The site on this target, an RNA polymerase alpha subunit C-terminal domain-containing protein, posed a problem of mixed chemistry. Its largely helical surface set aromatic and aliphatic side chains beside polar groups and charges of both signs, so a binder had to cover the greasy parts without stranding the rest. All structures here were computed, and every verdict on binding is a prediction from the modeled interface rather than a measurement.

Target sequence: MRATLTREELFLLRTPVGNLPASRKLRRGCAQMGFRTLQEIMELGWGKLIHQQGFTYRWMNELTALLEQYQLLHLLQANPSADYR

Starting minibinder, 92 residues: DEEKFMRLMVRVFRQARKIKKEAKKSGDKAKLKEALKKLRKEFMEEVKAEGLHEFFPFGEEMMAQEIEDSIDDFDNDDDDEDEEAERRRRAA

Predicted starting complex, target first:
């Protein structure tokens, strides 16, 4: 399922996490798991994300905090079928 | 059902952040500890009631670890909020 994205949302999803005001724990976890952008996380979906090597709920907490800050949390789905390009 | 689990997780994360923010403001570590333990208990009861154990494979242990990490962060000065508070004290 694909949500309709605004231009701001698409820009934020494509912005490297290192260029966002992400916490240190969030940035480190993304690097460990190989995520450069939020778009990559959204494409995977949290259903597979919780089984990723390196996943912790501490990291997930920091991820949801950042997503809430930018009002993107509704885009994080368990099994996304949408293209977030 | 995955969607239910995610909504529950997000709600718990929001409450935990709110509790930590208020504890940092008040400096009351004992209230932080008790509020997080209550939140964990309520979360685990809801996971059990909704049958969501399969999405939470390290469930209770990971929540306990998150609580301990939150308490440890409160005591440690590596937190960004602690850095802000330290900077203000030096300026005063």
């Amino acid at each position: 399922m694909r949500a309709t994205l605004t231009r701001e949302e698409l820009f934020l999803l494509r912005t490297p996490v290192g260029n966002l005001p992400a916490s240190r724990k969030l940035r480190r976890g993304c690097a460990q798991m190989g995520f450069r952008t939020l778009q990559e996380i959204m494409e995977l979906g949290w259903g597979k994300l919780i089984h990723q090597q390196g996943f912790t709920y501490r990291w997930m907490n920091e991820l949801t905090a950042l997503l809430e800050q930018y009002q993107l949390l509704h885009l994080l789905q368990a099994n996304p079928s949408a293209d977030y390009r | 059902d995955e969607e239910k689990f995610m909504r529950l997780m997000v709600r718990v994360f929001r409450q935990a952040r709110k509790i930590k923010k208020e504890a940092k403001k008040s400096g009351d570590k004992a209230k932080l500890k008790e509020a997080l333990k209550k939140l964990r208990k309520e979360f685990m009861e809801e996971v059990k009631a909704e049958g969501l154990h399969e999405f939470f494979p390290f469930g209770e242990e990971m929540m306990a670890q998150e609580i301990e990490d939150s308490i440890d962060d409160f005591d440690n000065d590596d937190d960004d909020e602690d850095e802000e508070a330290e900077r203000r004290r030096r300026a005063a």

Initially, the binder's helix 1 lay across target W46, Y57, M60, L73 and L76 and reached E68 with its arginines, while helix 3 met target W46, Y57 and R58. Each trial mutated the reference, meaning the best binder so far, and was compared with it.

## Trial 1: E2R and D69T

Binder E2 rested against target W46 and A78, and binder D69 formed a salt bridge with target R58. With E2R and D69T, the design ranked worse. It could not be placed reliably on the target. Removing an acid opposite R58 may have hurt, but so may the charge reversal at position 2.

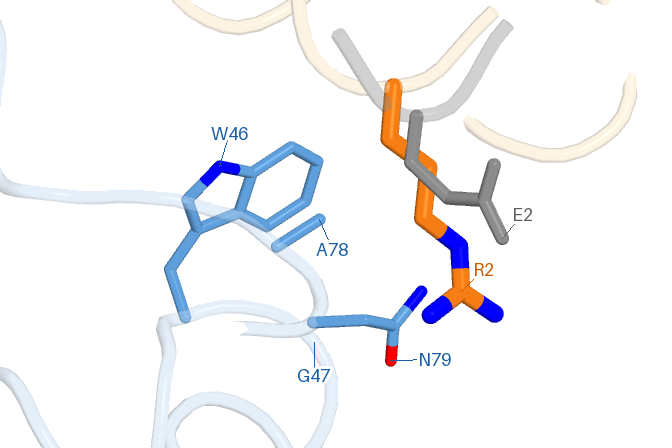
E2R near target W46, A78 and N79, with the old side chain gray, the new one orange and target residues blue. These views use one predicted model apiece and draw its polar contacts as dashes; the description keeps to bonds found in a majority of the models.

## Trial 2: F5I and F13L

F5I and F13L exchanged helix 1 rings for aliphatic side chains. Binder F5 had touched target W46, and F13 had spanned target Y57, M60, N61 and T64. The pair ranked worse. No trustworthy pose emerged, though smaller side chains plausibly covered this surface less well.

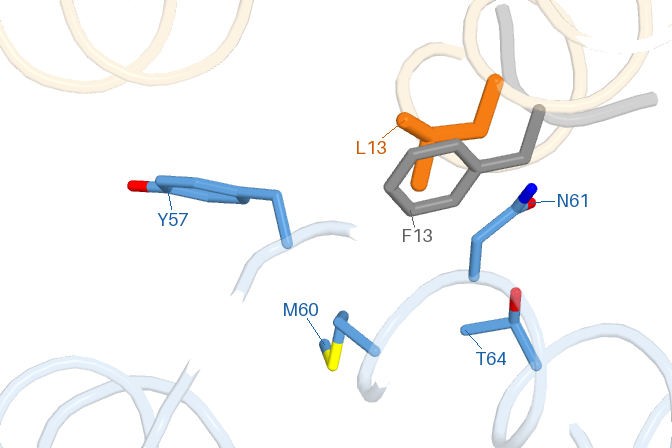
F13L beside target Y57, M60, N61 and T64.

## Trial 3: M6F and R87A

Binder M6 sat among target W46, M60 and L76, whereas R87, on helix 3, had no lasting contact. M6F with R87A ranked better and became the reference.

F6 met target W46, L73 and L76, and A87 stayed off the interface. The pose shifted: binder M9 and F56 left target Y57, while binder F58, Q65 and D80 reached target I50, Y57 and K25, respectively. A rigid ring probably filled the hydrophobic patch better than methionine, although F6 was not tested alone.

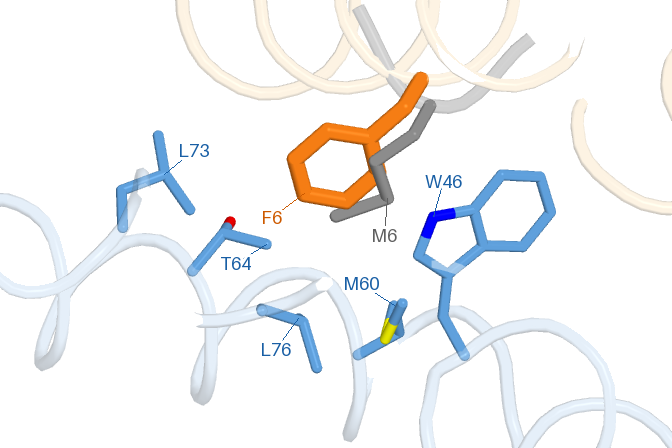
M6F among target W46, M60, L73 and L76.

## Trial 4: M9Y and E83Q

Here M9Y replaced a methionine touching target M60, and E83Q neutralized an acid paired with target R24. The result ranked worse. Y9 hydrogen-bonded to target N61, T64 and the M60 backbone, while Q83 lay against target S23. In the shifted pose, however, binder F13 lost target M60, and binder R17 lost its hydrogen bond to N61. The new bonds apparently did not repay those losses and the missing salt bridge.

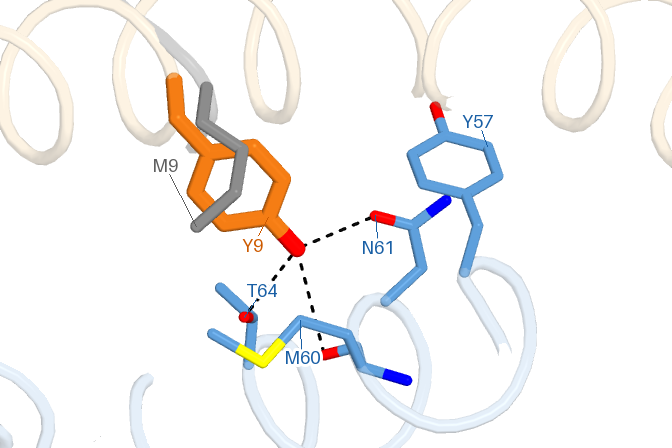
M9Y with target Y57, M60, N61 and T64.

## Trial 5: F13R and D73Q

Binder F13 now covered target M60, N61 and T64, and binder D73 made salt bridges with target K25 and R58. Introducing F13R and D73Q gave a design that ranked far worse. Its placement was uncertain. Putting a charge where the ring had lain and removing an acid from a basic patch were both plausible causes.

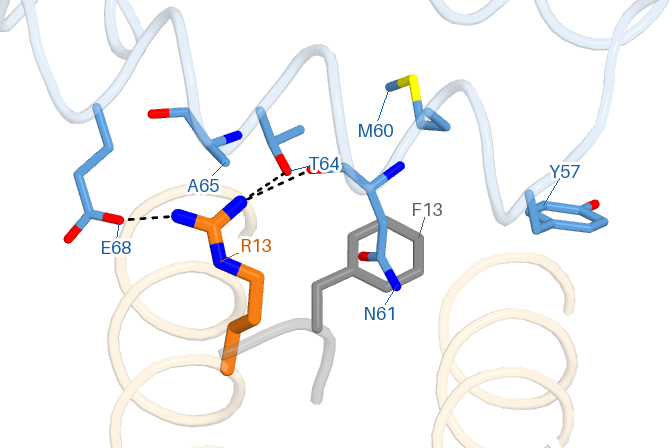
F13R near target Y57, M60, N61, T64 and E68.

## Trial 6: K20Q and D80H

K20Q changed a helix 1 lysine with no steady partner, and D80H removed an acid paired with target K25. The ranking stayed about the same, and neither was kept. Neither new residue engaged the target persistently, and contacts elsewhere were traded, several at target Y57. The D80 salt bridge seemed dispensable.

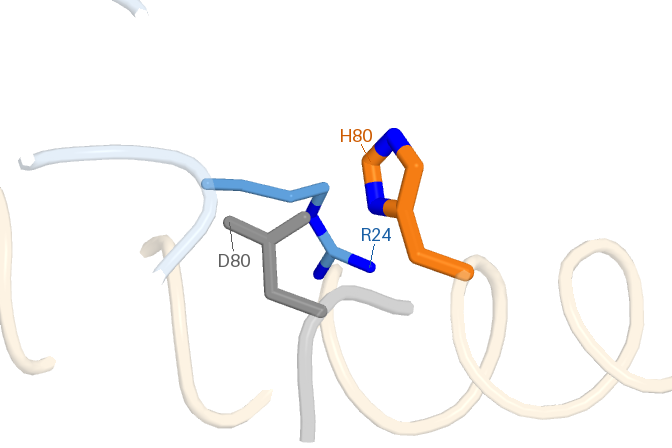
D80H near target R24, with the old binder laid onto the new pose.

## Trial 7: F13K and Q65W

F13K altered the ring over target M60, N61 and T64, while Q65W replaced a glutamine that touched target Y57 and hydrogen-bonded to its backbone. This combination ranked far worse. Again the modeling gave no dependable pose. Lysine may have suited the ring's place poorly, though a bulky tryptophan could have been disruptive too.

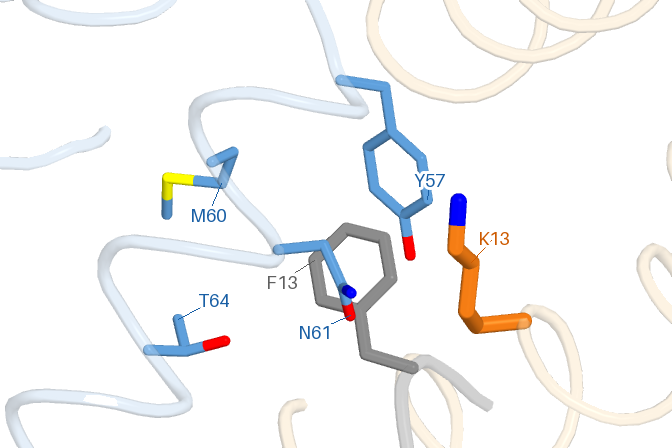
F13K beside target Y57, M60, N61 and T64.

## Trial 8: Q65E and D80S

Q65E made the binder's contact with target Y57 acidic, and D80S took away the acid facing target K25. The design ranked about level with the reference, which was retained. E65 preserved the Y57 backbone bond and also touched target T56, but formed no salt bridge. S80 had no steady contact, again suggesting that D80 contributed little.

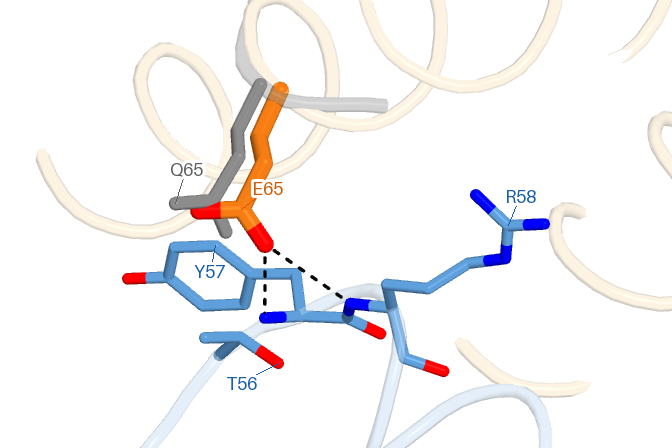
Q65E alongside target T56, Y57 and R58.

## Trial 9: Q65D and E66L

On helix 3, binder Q65 was bonded to the target Y57 backbone, and E66 only grazed target N61. Together, Q65D and E66L ranked far better, and both were carried forward.

D65 hydrogen-bonded to the backbone of target Y57 and R58 and formed a salt bridge with R58, while L66 settled against N61. Binder E68 also paired with R58, as binder D73 let go of it. The short aspartate seemingly positioned its carboxylate as glutamate had not, but the leucine may have shared the credit.

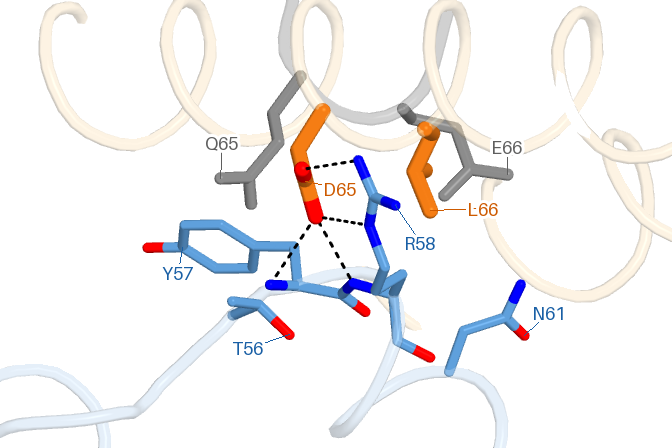
Q65D and E66L with target T56, Y57, R58 and N61.

## Trial 10: F58Q and D78I

Binder F58 leaned on target I50 and H51, while binder D78 had no regular partner. The design carrying F58Q and D78I ranked better and took over as the reference. Q58 only brushed target I50, H51 and Y57, I78 made no lasting contact, and binder M9 lost target M60. These contacts did not explain the gain.

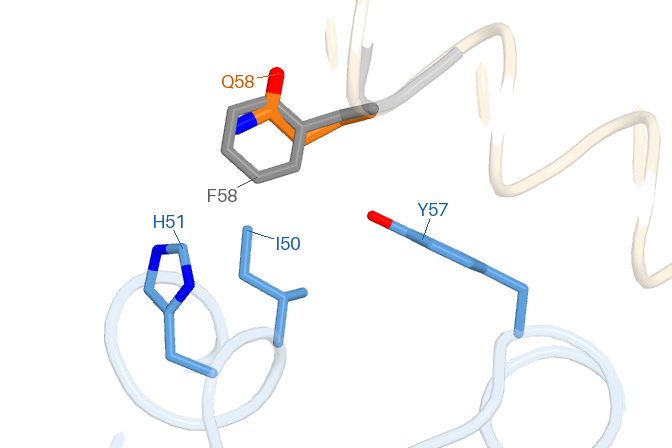
F58Q near target I50, H51 and Y57.

## Trial 11: F6Y and F13Y

F6Y and F13Y each added a hydroxyl to a helix 1 ring. F6 had contacted target W46, M60, L73 and L76, and F13 had contacted M60, N61 and T64. The double tyrosine ranked far worse.

Y6 retained only W46 and L76. Y13 kept its predecessor's contacts and bonded to the target Y57 backbone, but binder R17 loosened its hold on target N61. A hydroxyl is costly to bury among hydrophobic groups, which cast suspicion on Y6 without clearing Y13.

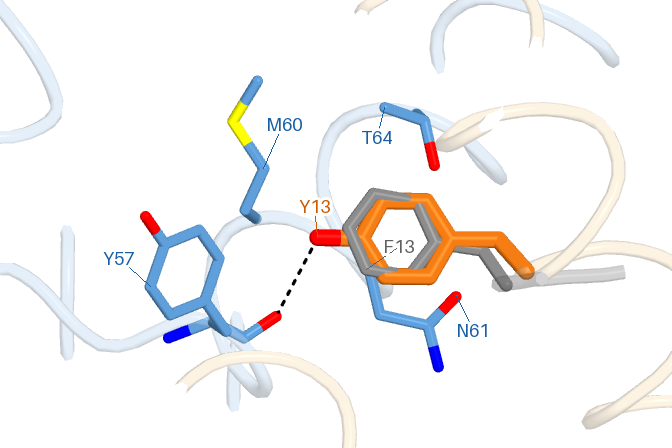
F13Y with target Y57, M60, N61 and T64.

## Trial 12: L66P and E68D

Binder L66 lay against target N61, and binder E68 paired with target R58. After L66P and E68D, the design ranked far worse. The pose moved, P66 touched target Y57 instead, and D68 had no stable partner. Proline probably disturbed helix 3, and the shorter acid may have been unable to reach R58.

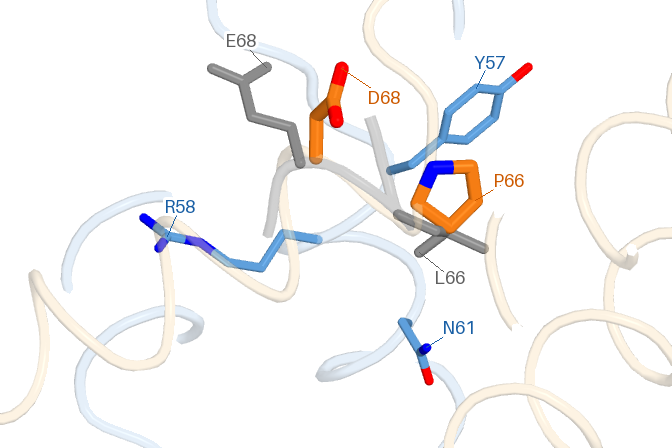
L66P and E68D near target Y57, R58 and N61.

## Trial 13: E2D and F6V

E2D shortened a residue that touched target W46 and A78 and hydrogen-bonded to N79. F6V shrank the ring among target W46, M60, L73 and L76. This variant ranked far worse. D2 merely skimmed target Q77 and A78, and V6 reached only L73. Both had lost W46, suggesting that this end of helix 1 needed longer side chains.

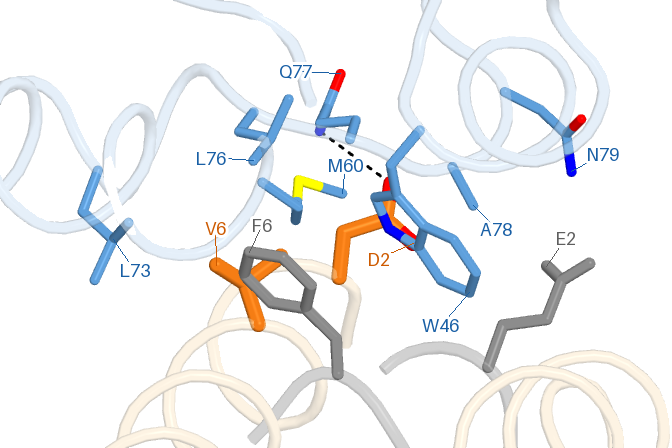
F6V and E2D near target W46, M60, L73, L76, A78 and N79.

## Trial 14: M9L and R14H

Binder M9 touched target W46, and binder R14 formed a salt bridge with target E68. Substituting M9L and R14H left the design ranked far worse. L9 contacted target M60 instead, and H14 offered E68 a hydrogen bond in place of the charge pair. Binder D65 also lost its bonds to the target backbone. Any of these changes could have weakened predicted binding.

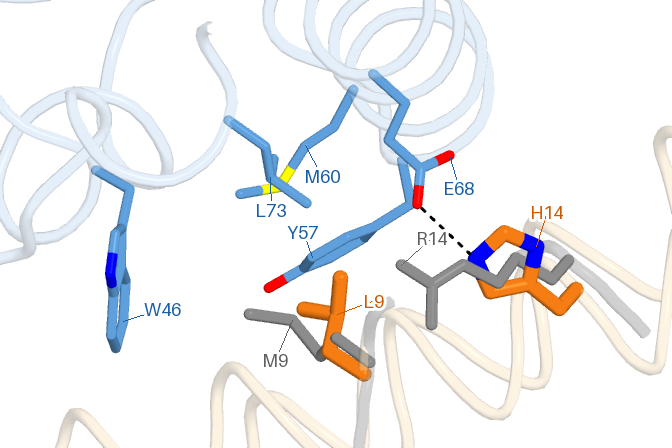
M9L and R14H with target W46, M60, E68 and L73.

## Trial 15: E61D and D69T

E61D shortened a helix 3 residue lying on target Y57, and D69T removed an acid bridging target K25 and R58. The two ranked worse than the reference. D61 scarcely reached Y57, and T69 touched R58 without either salt bridge. D69T had now appeared in two setbacks, which suggested that the charge mattered, though it was never changed alone.

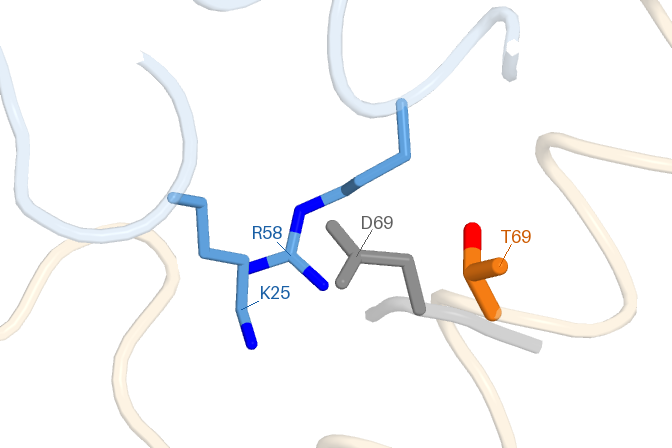
D69T facing target K25 and R58.

## Trial 16: M9F and L66F

M9F and L66F put rings where binder M9 had met target W46 and L66 had met target N61. The design ranked far worse. F9 contacted target Y57 and M60, and F66 contacted Y57 and R58, while binder F6 lost M60 and F13 lost T64. The added bulk probably disturbed the fit of the existing rings.

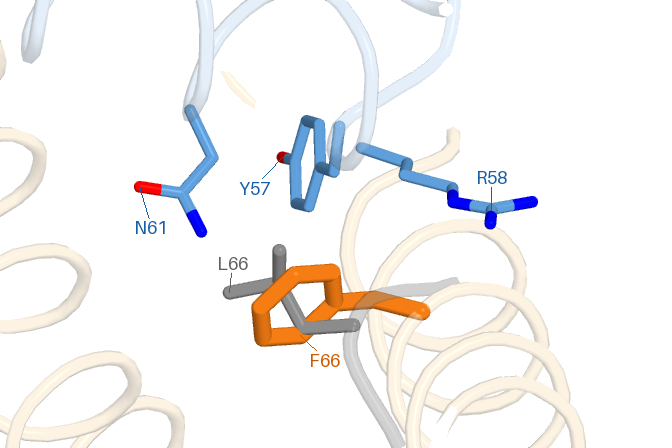
L66F beside target Y57, R58 and N61.

## What the predictions favor

The best design overall came from trial 10 and carried M6F, R87A, Q65D, E66L, F58Q and D78I. It ranked far better than the start, with a confidently predicted interface.

Final sequence: DEEKFFRLMVRVFRQARKIKKEAKKSGDKAKLKEALKKLRKEFMEEVKAEGLHEFFPQGEEMMADLIEDSIDDFDNDIDDEDEEAEARRRAA

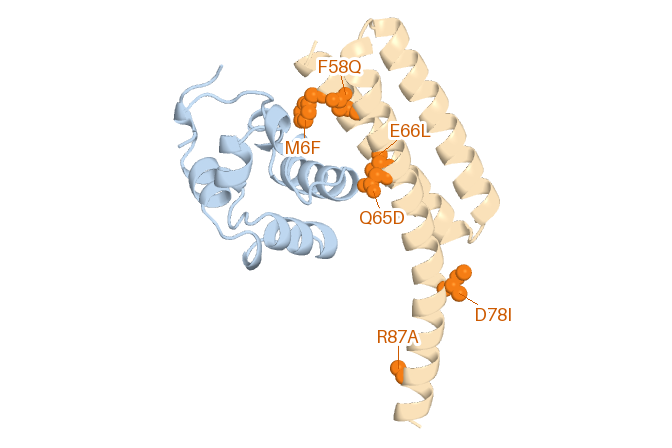
The final complex, with the target pale blue, the binder pale orange and side chains that differ from the start as orange spheres.

Because mutations came in pairs, preferences at single positions remained inferences. On helix 1, the predictions favored phenylalanine at position 6, against target W46, M60, L73 and L76, and at 13, over target M60, N61 and T64. Glutamate at 2 and flexible methionine at 9 completed the cover of target W46, while arginines at 14 and 17 answered target E68.

On helix 3, they favored acids facing target R58 and K25: aspartate at 65, which also bonded to the target backbone, glutamate at 68, and aspartates at 69 and 73. Leucine at 66 suited target N61, and binder E61 and M62 covered target Y57. The acid at binder position 80 appeared optional.

The changes to avoid, on this evidence, were smaller or more polar replacements for either phenylalanine, extra rings at 9 or 66, proline at 66, and shortening or neutralizing the charged side chains that reached target R58 and E68.